Side-chain substitutions in a minibinder against HxsD

The target is HxsD, a His-Xaa-Ser system protein from Pseudomonas. The binding site is a helical stretch toward its C-terminus, rich in charged and polar side chains at one end and in alanine, leucine and valine at the other.

Target sequence: MTWPVTLKLDSAAYPLSVVQRTAYSLADAVAIQVGIEATQISITARPAEARLTLSPEQARSLILQHLNDFALRDHINHETAGLRVVLARAALAGCGVSQ

Starting binder, 93 residues: GMEKIKKKVDEIVELMKGYDPELAELFKKVYEKSSLEGFKNTSEEALKIVEDILKEINQLRSPEMKKEESGLKKFLEKLEILLKELIKEIENN

The predicted pose of the binder on its target:
Amino acid sequence: MTWPVTLKLDSAAYPLSVVQRTAYSLADAVAIQVGIEATQISITARPAEARLTLSPEQARSLILQHLNDFALRDHINHETAGLRVVLARAALAGCGVSQ
Amino acid sequence: GMEKIKKKVDEIVELMKGYDPELAELFKKVYEKSSLEGFKNTSEEALKIVEDILKEINQLRSPEMKKEESGLKKFLEKLEILLKELIKEIENN
Repeated sequence: MTWPVTLKLDSAAYPLSVVQRTAYSLADAVAIQVGIEATQISITARPAEARLTLSPEQARSLILQHLNDFALRDHINHETAGLRVVLARAALAGCGVSQ
Repeated sequence: GMEKIKKKVDEIVELMKGYDPELAELFKKVYEKSSLEGFKNTSEEALKIVEDILKEINQLRSPEMKKEESGLKKFLEKLEILLKELIKEIENN
């Protein structure tokens, strides 16, 4: 495996916000360029200029680890908000309009 | 009967207040405004969401990220237990 490291991602599984957070979290180790094309998000990663100690294989693994953790956090946040929505909807349904 | 259900609701409300007071007020309102059957159904929906979130929290790999979610995990584990007990009390009513 050689540089640059490239990944193509389904934006439904990895929303742009997840990819951008990943890029930000890894900025000290890898320089990540994000591309958008219809329903795909592309990552092109190169070593951060100042100090290169990371192999392409290590970079790919690190990017995937961060992508998956941020995607899971994003899903957890949506499900936690879902709990509030379920309770709010039920409270409104029980409250009905009184005269 | 209804005294045991109310006691479990109070326990859940107190737990929720420690995490998110607005969530506690919503749960209390659902109890006050819903039929018992509607409240059971809502509690079952909430339980499913809690179980799904706990499953996903347990999939987090990095120790740092696990530590960041530990407060939510502890809250949800307790809420899961109380919701199961509440649903059982409603079923026994």

The binder's helix 2 lies against the target from Leu83 to Cys95, its helix 3 runs alongside from target Ala90 back to Leu72, and its helix 4 meets target Asp69 and Arg73. All structures and binding effects here are computed, not measured, and may be mistaken. Each variant makes one substitution in the best design so far and is compared with it.

1. Glu56Lys reverses a charge in binder helix 3. The glutamate rests against target Leu72, His75 and Ile76, hydrogen-bonds to His75 and sits close to the negative Glu79. Predicted binding improves over the starting design. The lysine gives up the hydrogen bond but keeps the packing, and it adds contact and a salt bridge with target Glu79. Turning repulsion into attraction probably explains the gain, and Lys56 is carried forward.

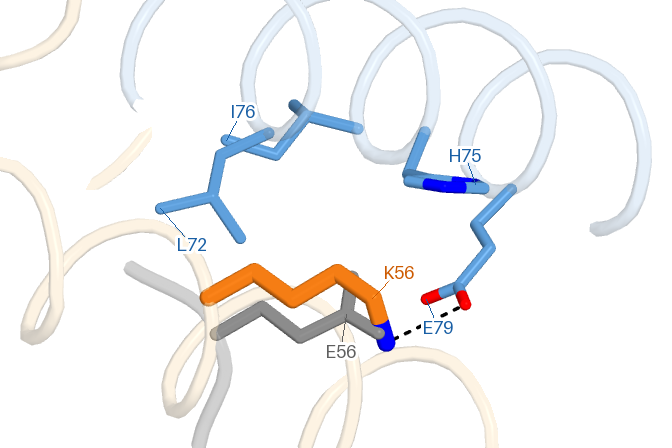
Glu56Lys, with the old side chain in gray, the new one in orange, and target Leu72, His75, Ile76 and Glu79 in blue. Each close-up shows one of several predicted models, with close polar atoms joined by dashes; some don't hold up in repeat predictions, and the text doesn't count them.

2. Gln59Trp puts a large aromatic ring at the end of helix 3, where the glutamine only grazes target Asp69 and Leu72. Predicted affinity is essentially unaltered. The tryptophan does settle against Leu72, but covering more of that residue seems to add little, and Gln59 stays.

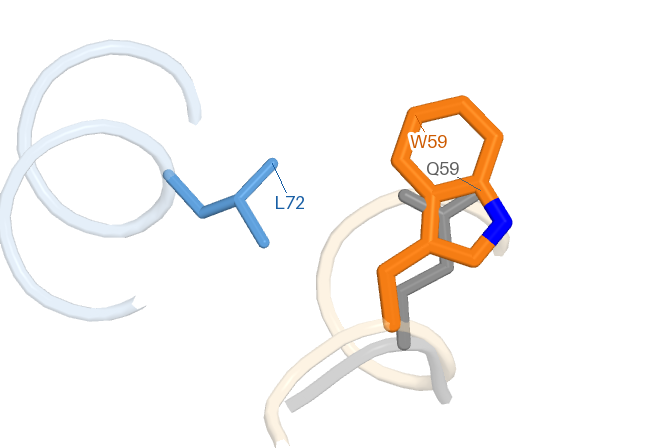
Gln59Trp beside target Leu72.

3. Ile49Met exchanges a branched side chain in helix 3, in contact with target Leu83 and Val86, for a longer, flexible one. The computed verdict is that binding is steady. Methionine keeps both partners and also reaches target Gly82. Either hydrophobic residue appears to suit this patch, and the isoleucine is retained.

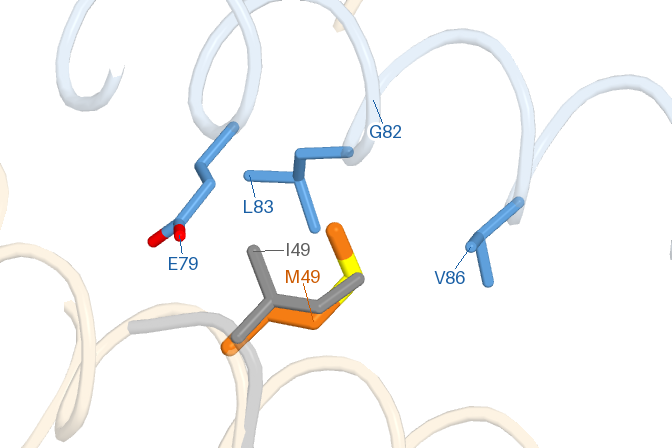
Ile49Met with target Glu79, Gly82, Leu83 and Val86.

4. Arg61Tyr alters the loop between helices 3 and 4, where the arginine has a backbone hydrogen bond with target Asp69. The variant is predicted to preserve affinity. Tyrosine lies against target Leu72 and Ile76 without that bond, while binder Met65 gains contact with Leu72 and binder Lys56 loses target His75. These gains and losses may cancel, and the substitution is set aside.

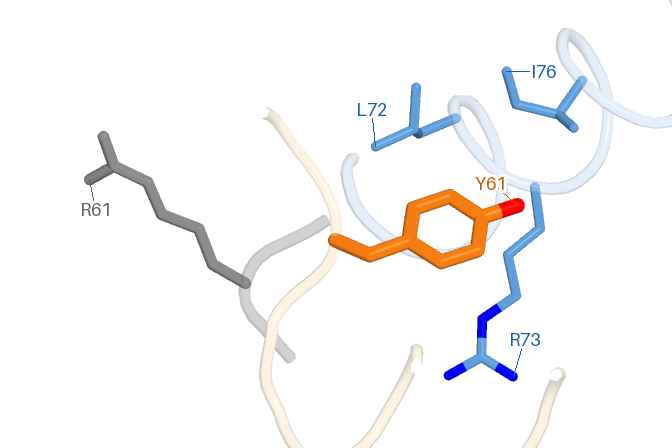
Arg61Tyr near target Leu72, Arg73 and Ile76, with the old binder laid onto the new pose.

5. Ile53Ser places a small polar residue in helix 3, where isoleucine leans on target Glu79 and Thr80. With it, the binder is expected to grip the target worse. No reliable bound arrangement emerges, so the new contacts are unknown. Serine plausibly leaves a gap and supports the helix less well, and Ile53 remains.

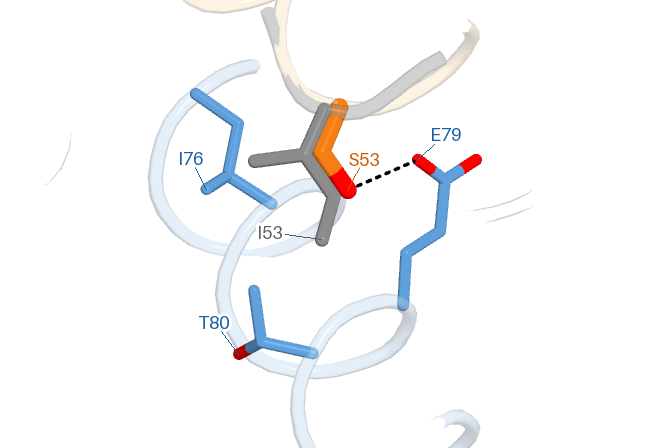
Ile53Ser with target Ile76, Glu79 and Thr80.

6. Leu60Ala shortens a loop residue just past helix 3 that fits against target Asp69 and Leu72. Predicted binding deteriorates sharply versus the best design so far. The binder can no longer be placed on the target with confidence. A reasonable inference is that leucine's bulk anchors this end of the interface in a way a methyl group cannot, and Leu60 is kept.

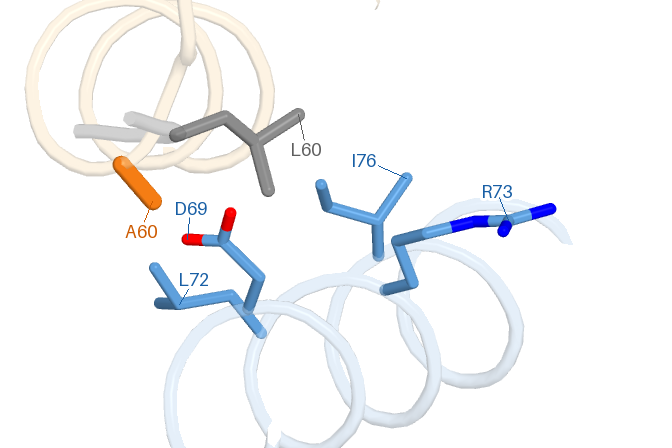
Leu60Ala laid onto the earlier design's pose, with target Asp69, Leu72, Arg73 and Ile76.

7. Gln59Glu adds a negative charge where glutamine lightly brushes target Asp69 and Leu72. Modelled affinity stays in the same class. The glutamate is just as peripheral, although binder Lys56 loses its packing against target Glu79. As with tryptophan, position 59 seems to matter little, and the glutamine stays.

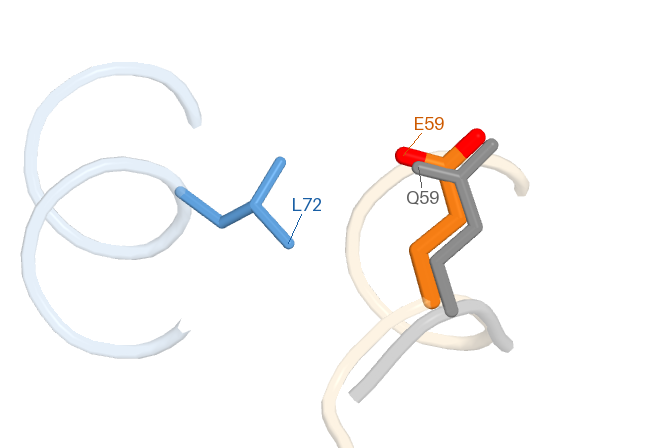
Gln59Glu next to target Leu72.

8. Asp52Ser removes a negative charge from helix 3 that lies close to the like charge of target Glu79. The predicted verdict on binding is an improvement. Serine hydrogen-bonds to Glu79, while a salt bridge between binder Glu69 and target Arg73 is lost. Replacing a repelling carboxylate with a hydrogen-bond donor apparently outweighs that loss, and Ser52 joins Lys56 in the best design so far.

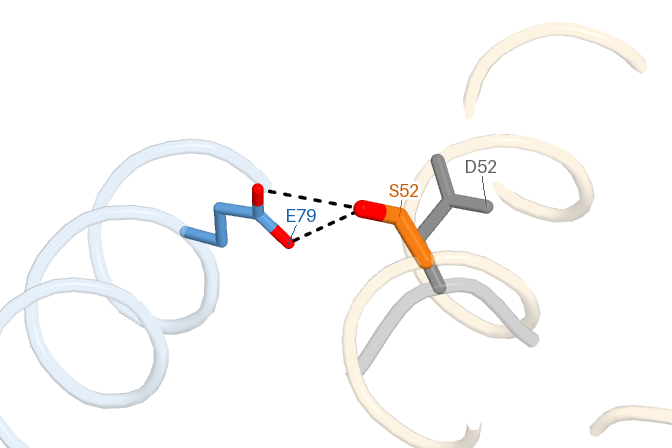
Asp52Ser beside target Glu79.

9. Ile53Asp introduces an acid where isoleucine contacts target Glu79 and Thr80 and has a backbone hydrogen bond with Glu79. This variant is computed to be strongly affinity-lowering, and it is dropped. Its pose is too uncertain for contacts to be read. Like serine, aspartate removes nonpolar bulk, and it would also bring a negative charge near Glu79, which may add to the penalty.

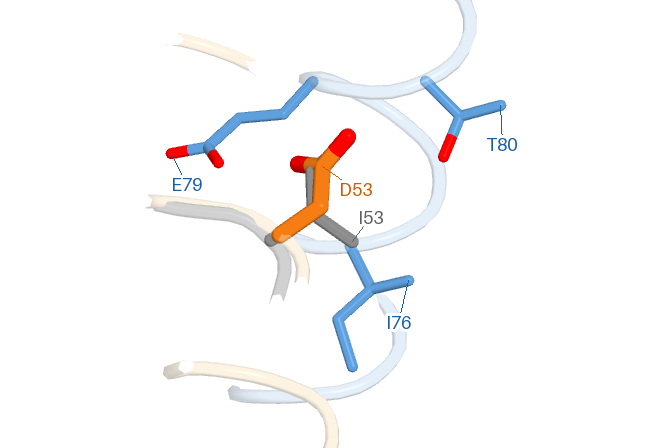
Ile53Asp laid onto the earlier design's pose, with target Ile76, Glu79 and Thr80.

10. Ser34Asp changes the loop after helix 2, where serine scarcely reaches target Ala90 and Gly94. The binder is predicted to grip about the same. Aspartate makes equally faint contact, suggesting that a charge at this edge has little to interact with. Ser34 is retained.

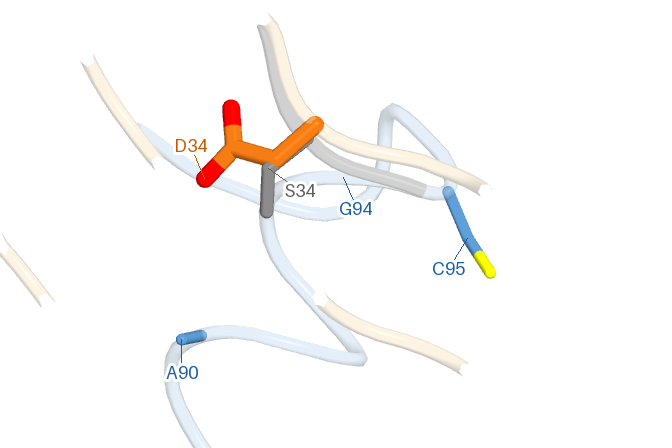
Ser34Asp near target Ala90, Gly94 and Cys95.

11. Val30Ile adds one carbon to a helix 2 residue nestled against target Leu87, Ala90 and Ala91. Computed binding holds steady versus the best design so far. Isoleucine keeps those partners, but binder Leu23 loses target Leu83 and binder Phe27 loses target Leu87. The extra bulk may merely redistribute the packing, and Val30 stays.

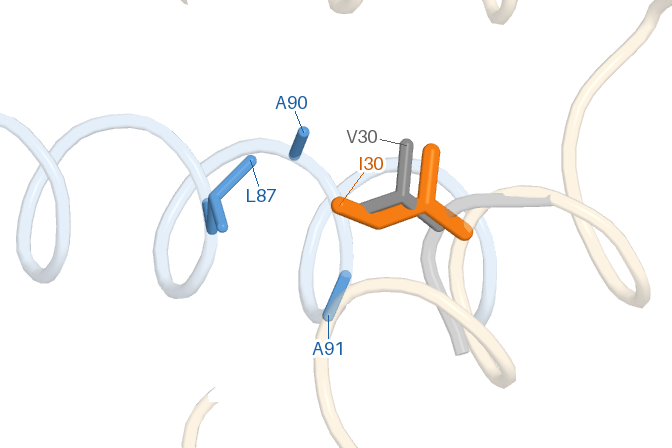
Val30Ile with target Leu87, Ala90 and Ala91.

12. Glu69Tyr brings an aromatic ring to binder helix 4, where the glutamate makes only glancing contact with target Arg73 and Ile76. Predicted affinity is improved. Tyrosine packs against both and hydrogen-bonds to target Asn77, and binder Leu60 now reaches Ile76 too. Binder Glu68 loses its salt bridge with Arg73, and binder Leu23 its contact with target Leu83. A broad ring tipped with a hydroxyl probably suits this mixed polar and nonpolar surface, and Tyr69 is carried forward.

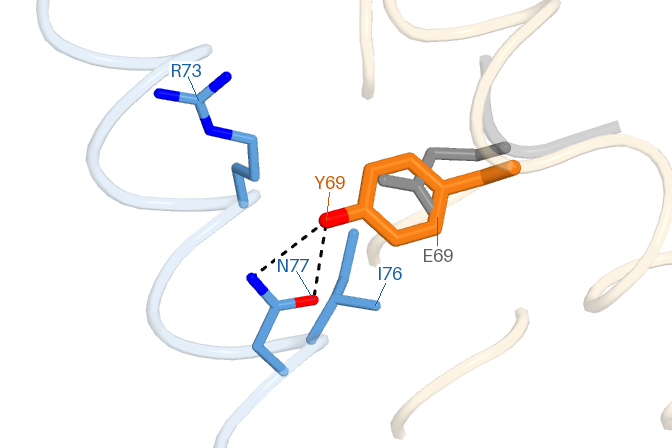
Glu69Tyr with target Arg73, Ile76 and Asn77.

13. Arg61Thr puts a short hydroxyl side chain in the loop, where arginine now lies against target Gln65 and retains the backbone hydrogen bond with target Asp69. The modelled verdict is steady binding. Threonine preserves that bond and adds hydrogen bonds to both residues. Such bonds may gain little when they replace bonds to water, and Arg61 is kept.

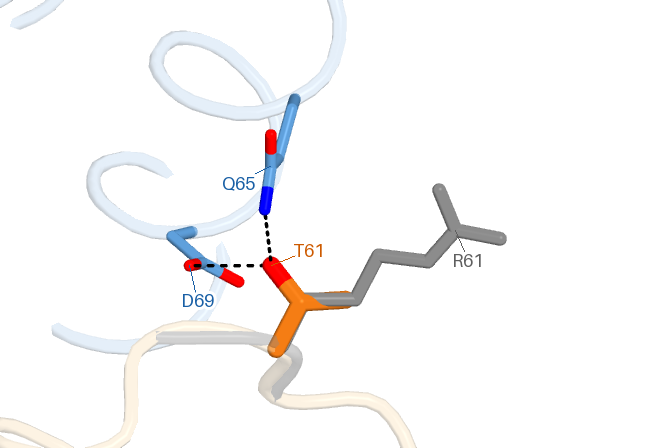
Arg61Thr beside target Gln65 and Asp69.

14. Arg61Asn substitutes a neutral amide for the same arginine, next to target Gln65 and Asp69. The prediction classes this variant as affinity-preserving. Asparagine reproduces both the Gln65 contact and the backbone hydrogen bond, which suggests that the positive charge is dispensable here. The best design so far is unchanged.

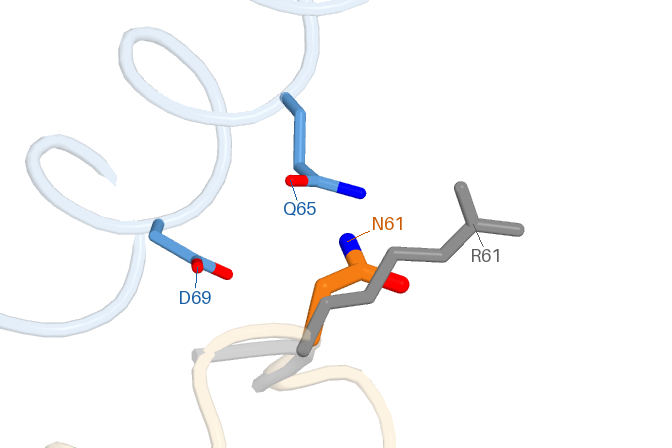
Arg61Asn with target Gln65 and Asp69.

15. Glu22Gln neutralizes a helix 2 residue that only just reaches target Arg84. The binder's expected grip is about the same. Glutamine forms a hydrogen bond to Arg84, perhaps making up for the loss of a loose charge attraction. Glu22 remains.

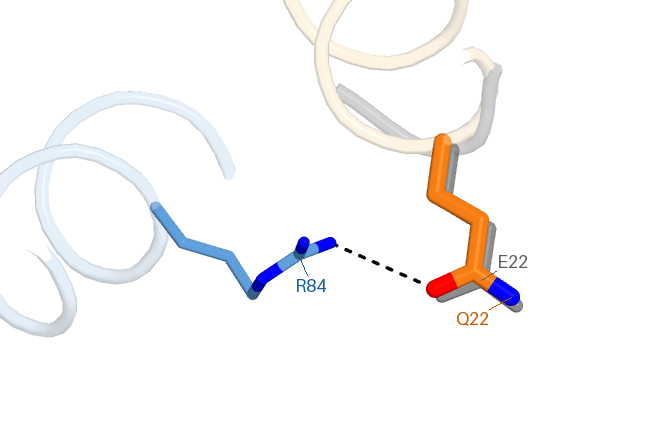
Glu22Gln near target Arg84.

16. Glu45Leu makes a helix 3 residue hydrophobic where it rests on target Val86. Predicted binding holds level with the best design so far. Leucine touches the same valine and nothing new, so the nonpolar stem of the glutamate may already supply what this spot needs. The substitution is not kept.

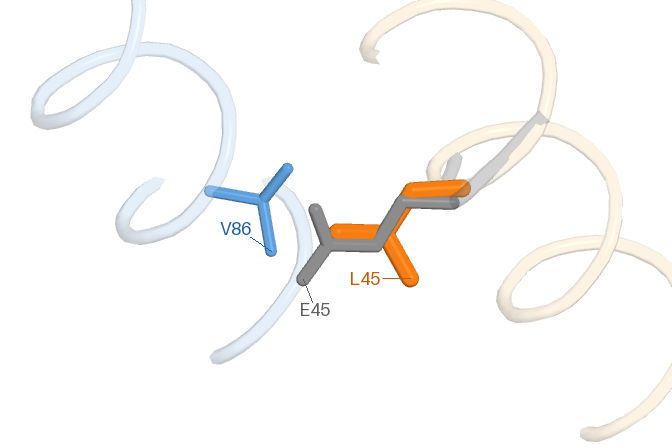
Glu45Leu beside target Val86.

17. Arg61Ser removes most of the loop side chain that contacts target Gln65, at the position with the backbone hydrogen bond to target Asp69. Computed affinity is effectively unaltered. Serine retains both interactions and, like threonine, adds hydrogen bonds to the two residues. The identity of this side chain again seems unimportant, and arginine stays.

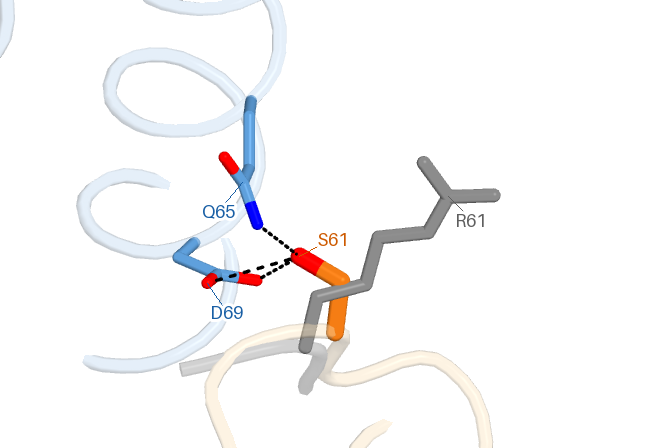
Arg61Ser next to target Gln65 and Asp69.

18. Lys56Phe places an uncharged ring where lysine lies across target Leu72, His75, Ile76 and Glu79 and forms a salt bridge with Glu79. The predicted verdict is that binding worsens. Phenylalanine covers the same residues, but the salt bridge is gone, as is the hydrogen bond from binder Ser52 to Glu79. At target Arg73, binder Glu68 regains a salt bridge and binder Met65 loses contact. Packing alone probably cannot replace the polar partners of Glu79, and Lys56 is retained.

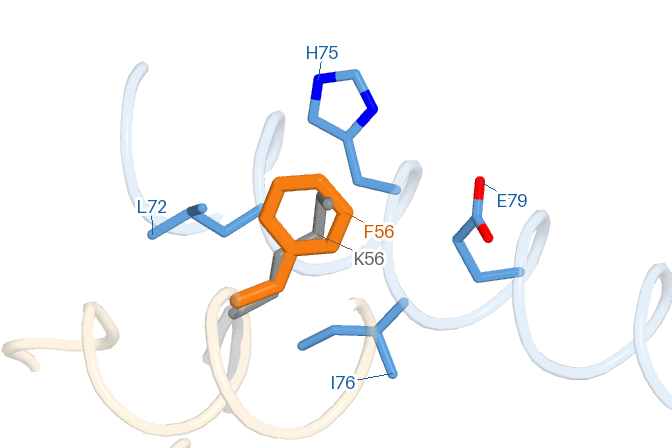
Lys56Phe with target Leu72, His75, Ile76 and Glu79.

19. Leu26Phe enlarges a helix 2 residue that sits against target Leu87 and Ala88. The variant is modelled as affinity-preserving. The ring also reaches target Arg84 and Ala91, and binder Glu22 gains contact with Arg84, but binder Val30 loses Leu87. As at position 30, added bulk seems to trade one contact for another, and Leu26 stays.

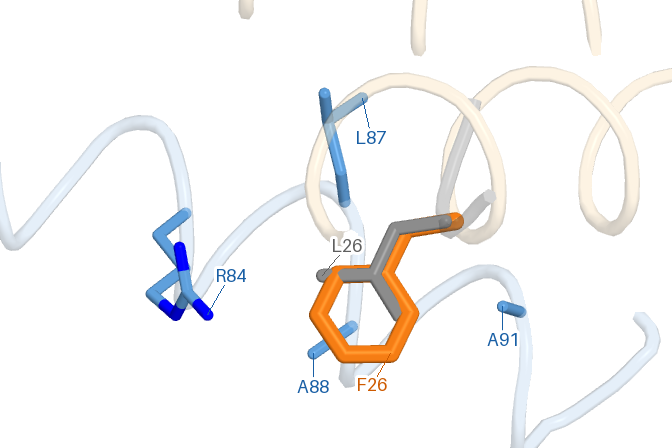
Leu26Phe with target Arg84, Leu87, Ala88 and Ala91.

The best design overall carries Asp52Ser, Glu56Lys and Glu69Tyr. It is predicted to bind far better than the starting design, and its interface is modelled with confidence.

Final binder: GMEKIKKKVDEIVELMKGYDPELAELFKKVYEKSSLEGFKNTSEEALKIVESILKKINQLRSPEMKKEYSGLKKFLEKLEILLKELIKEIENN

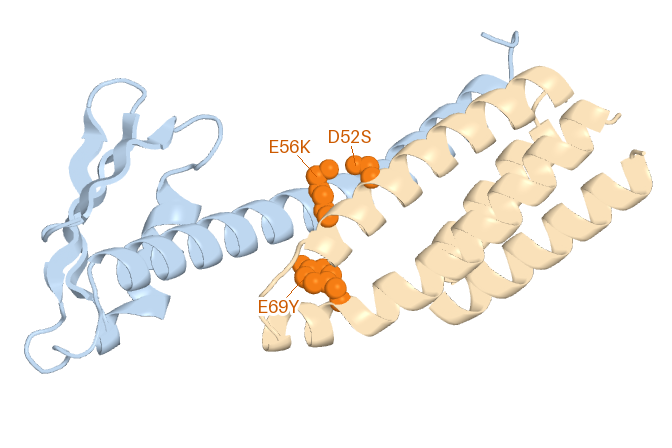
The whole final complex, with the target in pale blue, the binder in pale orange, and the side chains changed by Asp52Ser, Glu56Lys and Glu69Tyr as orange spheres.

The predictions favor a binder that complements target Glu79, with a long positive side chain at binder position 56 and a small neutral hydrogen-bond donor at 52. At binder position 69 they favor tyrosine, which can cover target Arg73 and Ile76 while bonding to Asn77. They also favor keeping the bulky aliphatic side chains of binder Ile53 and Leu60, although the structural reason is less certain because their replacements give no reliable pose.

Around target Leu83, Val86, Leu87 and the nearby alanines, the modelled interface rests on hydrophobic binder residues at 23, 26, 27, 30 and 49, with binder Asp20 pairing with target Arg84. The larger or longer side chains tried at 26, 30 and 49 bring no predicted gain, and binder positions 22, 34, 45, 59 and 61 tolerate the alternatives tried, even where extra contacts appear without benefit. The predictions argue against acidic residues near target Glu79, an uncharged ring in place of binder Lys56, small polar residues at 53, and trimming the leucine at 60 to alanine.